Minibinder design against a DUF2442 domain-containing protein

The starting design is a 94-residue minibinder that lays two helices and their connecting loop against a DUF2442 domain-containing protein from Hyphomicrobiales. All structures and binding effects here are model predictions, and experiments might show otherwise.

Target sequence: MVSNDIVGTGVPLPRIERVEALNGRSLRVAWQSGEVHDVDVMPALLSHRLFVELRSNDELFATATKDEYGDAVVWSDGTELAATWLYELAEPAELTNDEFRSAMESLHMSLDGMAARLGIARRLVADYRKNRPIPRTVALATRHLMERQRHSG

Starting binder: MSKKAEFIQYLGEQVNYFQNFKDPDLEKLLFRIGKQLRFLIRSYQKKGKLDEKDFKNIKKSLEELIKVTEDKELKETSKETLEIIEKKYKEQNQ

Predicted complex (target, then binder):
Amino acid sequence: MVSNDIVGTGVPLPRIERVEALNGRSLRVAWQSGEVHDVDVMPALLSHRLFVELRSNDELFATATKDEYGDAVVWSDGTELAATWLYELAEPAELTNDEFRSAMESLHMSLDGMAARLGIARRLVADYRKNRPIPRTVALATRHLMERQRHSG
Amino acid sequence: MSKKAEFIQYLGEQVNYFQNFKDPDLEKLLFRIGKQLRFLIRSYQKKGKLDEKDFKNIKKSLEELIKVTEDKELKETSKETLEIIEKKYKEQNQ
Repeated sequence: MVSNDIVGTGVPLPRIERVEALNGRSLRVAWQSGEVHDVDVMPALLSHRLFVELRSNDELFATATKDEYGDAVVWSDGTELAATWLYELAEPAELTNDEFRSAMESLHMSLDGMAARLGIARRLVADYRKNRPIPRTVALATRHLMERQRHSG
Repeated sequence: MSKKAEFIQYLGEQVNYFQNFKDPDLEKLLFRIGKQLRFLIRSYQKKGKLDEKDFKNIKKSLEELIKVTEDKELKETSKETLEIIEKKYKEQNQ
């Protein structure tokens, strides 16, 4: 495994290349990184009253486009969803201890190997495998490693 | 290592913090702050310095939030965010 795959807190801000409204309340997002996600945005639409029109208005939802700089999705009524929030919806932040352990098994990672890849102490990796709540940054890094392995073959 | 990259990353995290904070009475102000932070990031990346208009806008909105919120964590986070942005702005003008 190439050691240059260390993932830390320095991940660049996500930028949208293209966005397309899908059926339901999902968006197909092509990121400038090259990643593509189909993202269910209903959790975001339900979180705040300002999104109420988007929850059920198919024609309005279909107007989704990226802004000029790719840092938000914009609908024709001026409603916006930040790309950083959209990326969080696409990349689940929460990871259970069981999921962390399963990820390590899937990646064939030792405690030392995973600690090196995540840039954290060996003891923390062991704790995350057991019962320590997993920080968002660790959860995202772990999911990123799993995604890269799947696409690499 | 890059202080520019670290500051941009910090501001991006703040966009999500304010827009994800649930308060029905403050949601428009919170989303305005998130949008203003995105503008601040954009101008900083493009020009290498904080735009004066963008800075004044975010400062005013954060000061309003600090004044009206009864949530101690939101108030403290808003103060910290404003302090960090003000420090960066002051440093660039020296």

Helix 1 meets target Leu13, Thr84 and Trp85. The loop and the start of helix 2 cover target Ser47 to Phe51, and the rest of helix 2 faces the target's acidic Asp67, Asp71 and Glu80. This design is the first reference, and each trial mutates the current reference and is compared with it.

Trial 1. The binder takes glutamate in place of Gln9, methionine in place of Val15 and phenylalanine in place of Pro24. Gln9 grazes target Pro12 and Leu13, Val15 grazes target Ala82 and Thr84, and Pro24's backbone hydrogen-bonds to target Arg49. The modelled interface deteriorates, and no reliable pose emerges. Losing proline may loosen the loop, but the three effects cannot be separated.

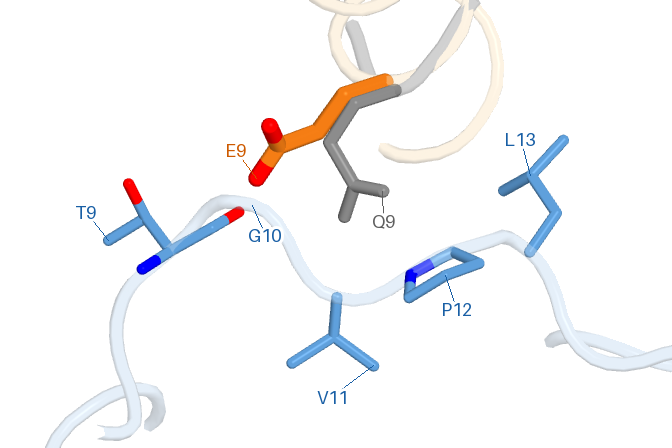
Glutamate in place of Gln9 near target Val11, Pro12 and Leu13, with the old side chain gray, the new one orange and target residues blue. These views use one predicted model apiece and draw its polar contacts as dashes; a bond that most other predictions lack is treated as absent in the text.

Trial 2. Glutamine goes in place of Lys22, a loop residue resting against target Ser47. The modelled interface holds about level, so the reference stays. Gln22 hydrogen-bonds to the backbone of that serine, apparently an even trade for the lysine's packing.

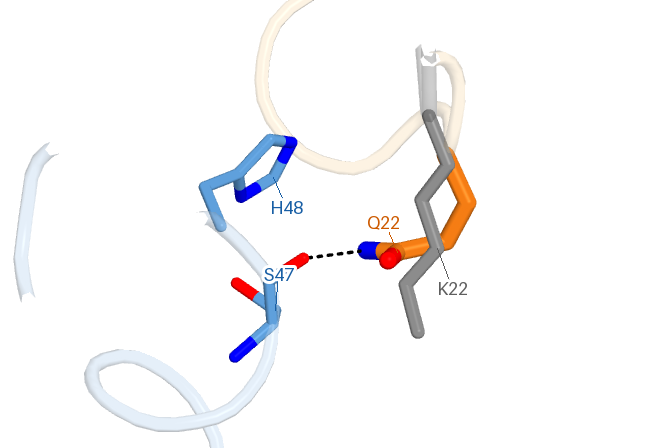
Glutamine in place of Lys22, beside target Ser47 and His48.

Trial 3. The mutations are leucine in place of Gln9, at the edge of target Pro12 and Leu13, and lysine in place of Arg42, which lies against target Tyr69. Together they make the modelled interface deteriorate, leaving the placement uncertain. Lysine keeps the charge but lacks arginine's flat guanidinium group, which may suit the tyrosine better; the leucine could also be responsible.

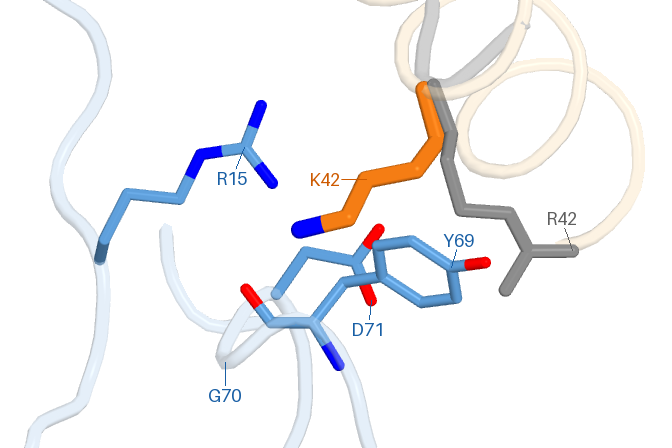
Lysine in place of Arg42, near target Tyr69 and Asp71.

Trial 4. This variant has tyrosine in place of Lys22, tryptophan in place of Glu27 and histidine in place of Arg38. Lys22 touches target Ser47, Glu27 hydrogen-bonds to the backbone of target Arg49 and Leu50, and Arg38 forms salt bridges with target Asp67, Asp71 and Glu80. The modelled interface deteriorates, with no dependable pose. Tryptophan cannot accept hydrogen bonds as a carboxylate does, and a short, mostly neutral histidine probably cannot serve three acids.

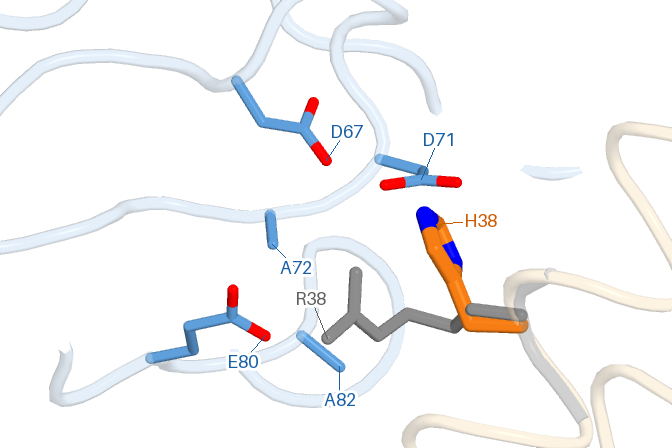
Histidine in place of Arg38, among target Asp67, Asp71 and Glu80.

Trial 5. Helix 1 receives methionine in place of Gln14, which has no lasting contact with the target. The modelled interface improves, and the variant becomes the reference. Met14 makes no steady contact either, so the contacts do not explain the gain.

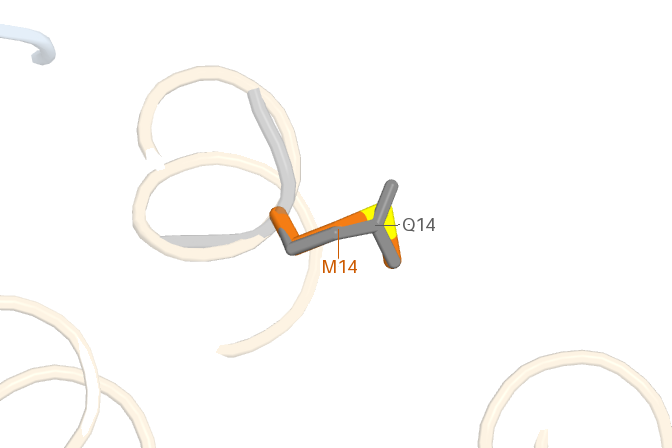
Methionine in place of Gln14, with no target residue close enough to draw.

Trial 6. The binder gets glutamine in place of Asn20, aspartate in place of Glu27 and lysine in place of Phe31. Asn20 hydrogen-bonds to target Trp85, Glu27 holds the backbone of target Arg49 and Leu50, and Phe31 packs against target His48, Leu50, Phe51 and Trp85. The modelled interface deteriorates sharply, and no pose can be trusted. Plausible causes are a charge placed in a hydrophobic patch and an acid too short to reach the backbone.

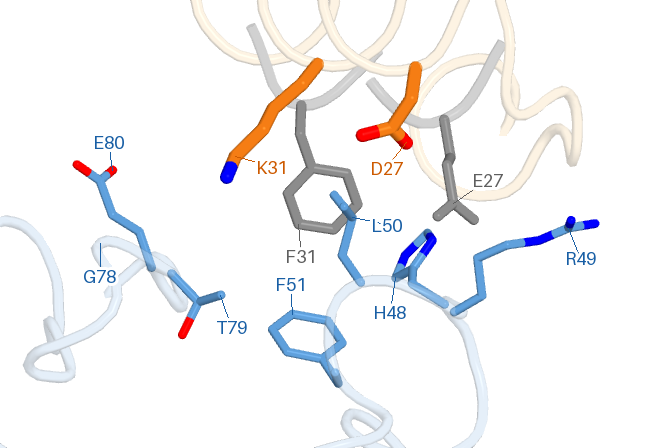
Lysine in place of Phe31 and aspartate in place of Glu27, near target His48 to Phe51.

Trial 7. The mutations are glutamate in place of Gln19, glutamine in place of Asn20 and leucine in place of Phe31. All three old residues touch target Trp85; Gln19's backbone also bonds to target His48, and Phe31 covers the patch around target Leu50. The modelled interface improves, and all three carry forward.

In a shifted pose, Glu19 keeps the old contacts, Leu31 touches only target Leu50, and Gln20 packs against target Trp85 and hydrogen-bonds to target Glu88. Binder Asn16 loses its bond to that glutamate, and binder Arg38 and Arg42 each lose a salt bridge. The longer amide or the smaller hydrophobic residue may seat the helices better. Gln20 alone is thus an unlikely explanation for trial 6.

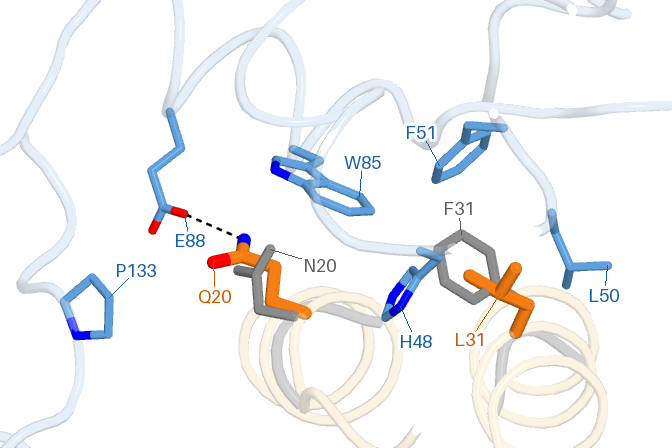
Leucine in place of Phe31 and glutamine in place of Asn20, near target Leu50, Trp85 and Glu88.

Trial 8. Glutamine returns in place of Glu19, which lies on target Trp85 and bonds through its backbone to target His48. Little changes in the modelled interface, and Glu19 stays. Gln19 makes the same contacts, while the two arginine salt bridges return and binder Gln9 bonds to target Thr137. Charge at position 19 seems unimportant, which points to Gln20, Leu31 or both as the source of trial 7's gain.

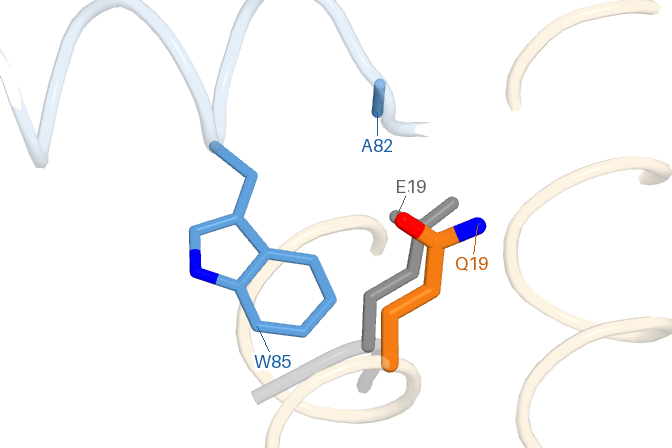
Glutamine in place of Glu19, beside target Ala82 and Trp85.

Trial 9. The variant combines glutamine in place of Lys22, which rests on target Ser47, with valine in place of Gln45, which hydrogen-bonds to target Arg15. The modelled interface improves greatly, making this the reference.

The pose moves, with Gln22 both packing against target Ser47 and bonding to its backbone, while Val45 only brushes target Tyr69. Binder Arg38 and Arg42 regain salt bridges to target Asp71 and Asp67 respectively, and binder Ala5 meets target Val11 as binder Met1 leaves target Gly10. Since Gln22 made little difference in trial 2, any benefit from it probably depends on Val45 or the intervening mutations.

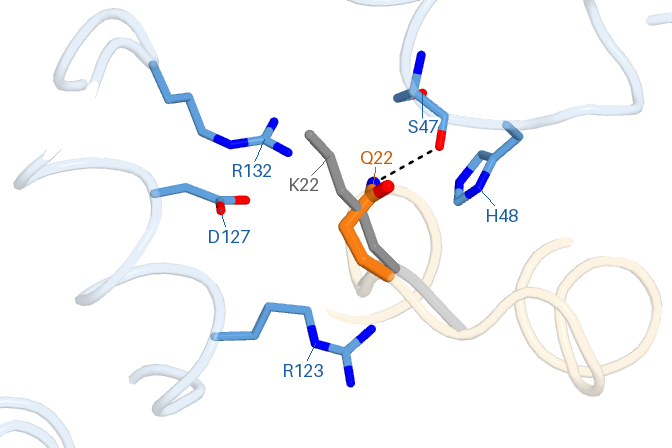
Glutamine in place of Lys22, with target Ser47, His48, Arg123 and Arg132.

Trial 10. The binder takes isoleucine in place of Ala5, glutamate in place of Gln9 and aspartate in place of Glu27. Ala5 packs against target Val11, Gln9 skims target Val11 and Leu13, and Glu27 now adds a salt bridge with target Arg49 to its backbone bonds. The modelled interface deteriorates, and the reference stands. In the altered pose, Ile5 and Glu9 barely reach the target. Asp27 still touches target His48 and Leu50 but loses the hydrogen bonds and salt bridge, making its shorter reach a likely contributor.

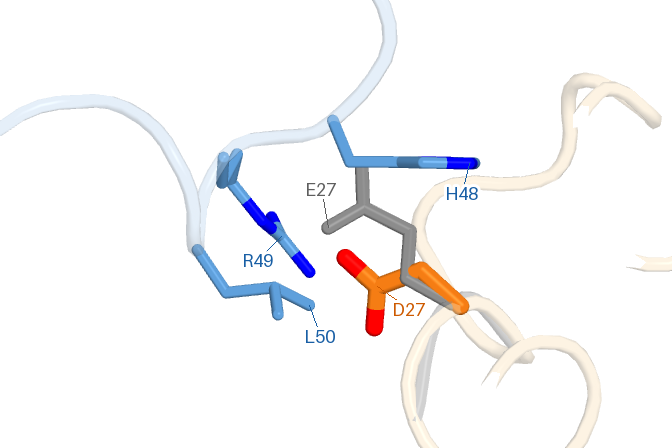
Aspartate in place of Glu27, beside target His48, Arg49 and Leu50.

Trial 11. Lysine returns in place of Gln22, the partner of target Ser47's backbone. This single mutation makes the modelled interface deteriorate severely, and the binder has no reliable placement. Val45 therefore cannot sustain trial 9's gain alone. In this background the amide's hydrogen bond may matter more, or lysine may be repelled by nearby target Arg123 and Arg132.

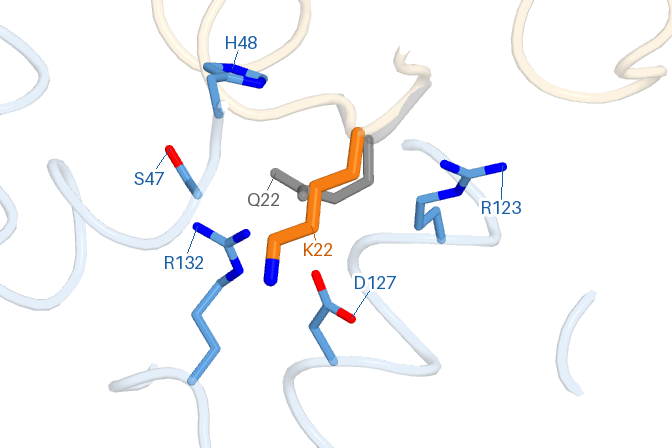
Lysine in place of Gln22, with target Ser47, Arg123, Asp127 and Arg132.

Trial 12. Helix 2 receives serine in place of Glu27, which packs along target His48 to Leu50, bonds to the backbone there and pairs with target Arg49. The modelled interface deteriorates steeply, with no credible pose. Serine has neither the length nor the charge, and this isolated change suggests that Glu27 is an anchor.

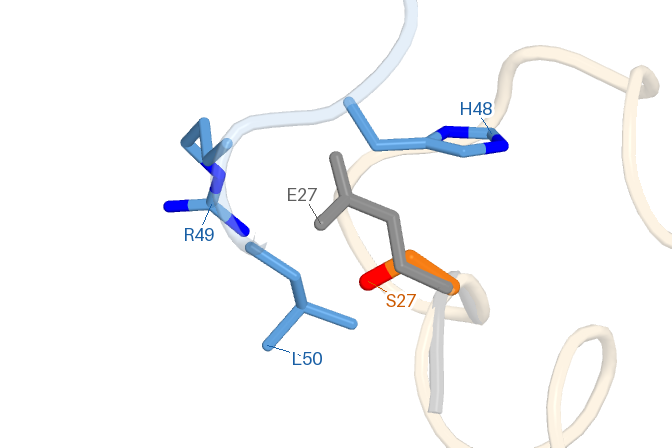
Serine in place of Glu27, beside target His48, Arg49 and Leu50.

Trial 13. The mutations are lysine in place of Asn16 and asparagine in place of Arg42. Asn16 packs against target Thr84 and Trp85, bonding to both backbones and the threonine side chain. Arg42 bridges target Asp67 and Asp71 and lies on target Tyr69. A large deterioration of the modelled interface follows, and the pose is unresolved. Either loss could explain it: lysine cannot copy a compact amide's hydrogen bonds, and asparagine cannot form salt bridges.

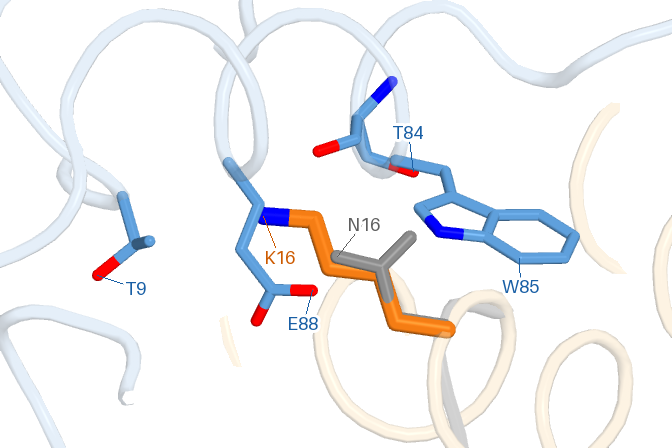
Lysine in place of Asn16, near target Thr84, Trp85 and Glu88.

Trial 14. This variant has tryptophan in place of Glu19, which lies on target Trp85, and glutamine in place of Pro24. The old residues bond through their backbones to target His48 and Arg49 respectively. The modelled interface deteriorates markedly.

Both backbone bonds survive, Trp19 spreads onto target Glu80, Leu81 and Ala82, and Gln24 packs against target Arg49. However, binder Glu27 loses its packing and salt bridge with that arginine, and binder Ala5 leaves target Val11. The added bulk or a looser loop may disturb contacts worth more than the new ones.

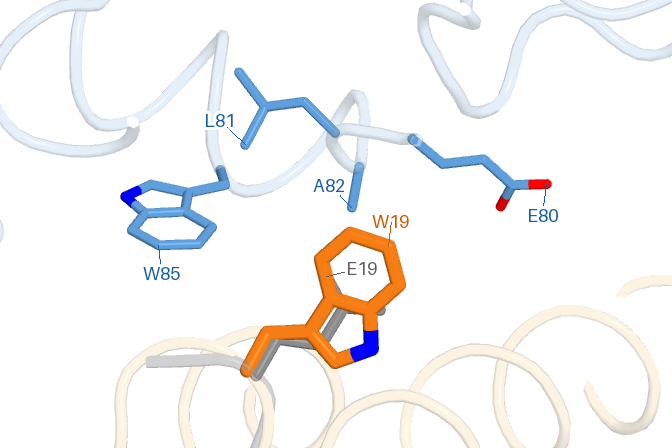
Tryptophan in place of Glu19, near target Glu80, Leu81, Ala82 and Trp85.

Trial 15. Asparagine goes in place of Glu19, the neighbour of target His48 and Trp85. The modelled interface improves, and Asn19 is kept. It makes the same contacts, while the pose shifts and binder Ala5 parts from target Val11. A shorter side chain may fit more easily here, though the contacts do not settle the reason.

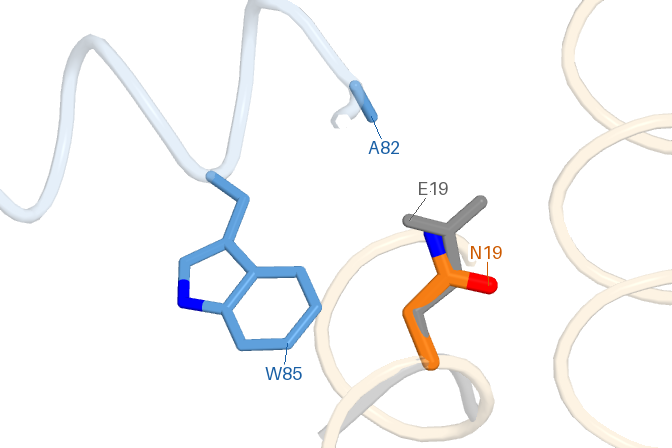
Asparagine in place of Glu19, beside target Ala82 and Trp85.

The trial 15 design is the best overall, with a confidently modelled interface that is greatly improved over the start. It carries Met14, Asn19, Gln20, Gln22, Leu31 and Val45.

Final binder: MSKKAEFIQYLGEMVNYFNQFQDPDLEKLLLRIGKQLRFLIRSYVKKGKLDEKDFKNIKKSLEELIKVTEDKELKETSKETLEIIEKKYKEQNQ

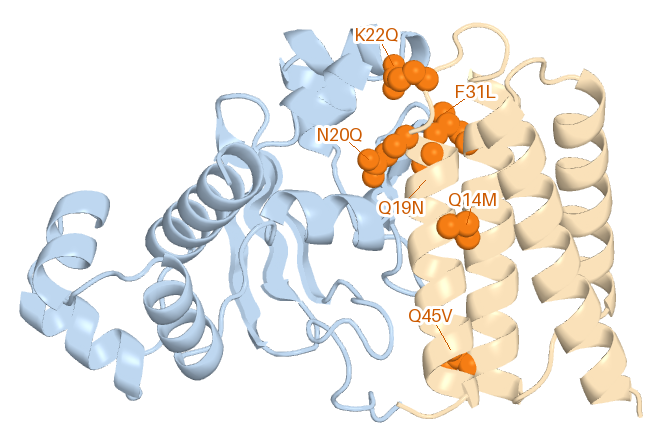
The final complex, with the target pale blue, the binder pale orange and side chains that differ from the start as orange spheres.

Against this target, the predictions favor precisely placed polar groups on the binder. The best supported are glutamate at 27, long enough to reach the backbone of target Arg49 and Leu50, and, in the later designs, glutamine at 22 for target Ser47. Around target Thr84, Trp85 and Glu88, they favor amides: short at 16 and 19, and probably longer at 20. Binder Lys35, Arg38 and Arg42 complement the target's acidic patch, Ile8 and Ile41 cover target Leu13, and Pro24 and an uncharged, hydrophobic residue at 31 appear worth keeping.

The predictions argue against shortening Glu27 or restoring Lys22. With less certainty, because these mutations come in combination, they also argue against lysine at 16 or 31, bulky aromatics at 19 or in the loop, and replacing either arginine.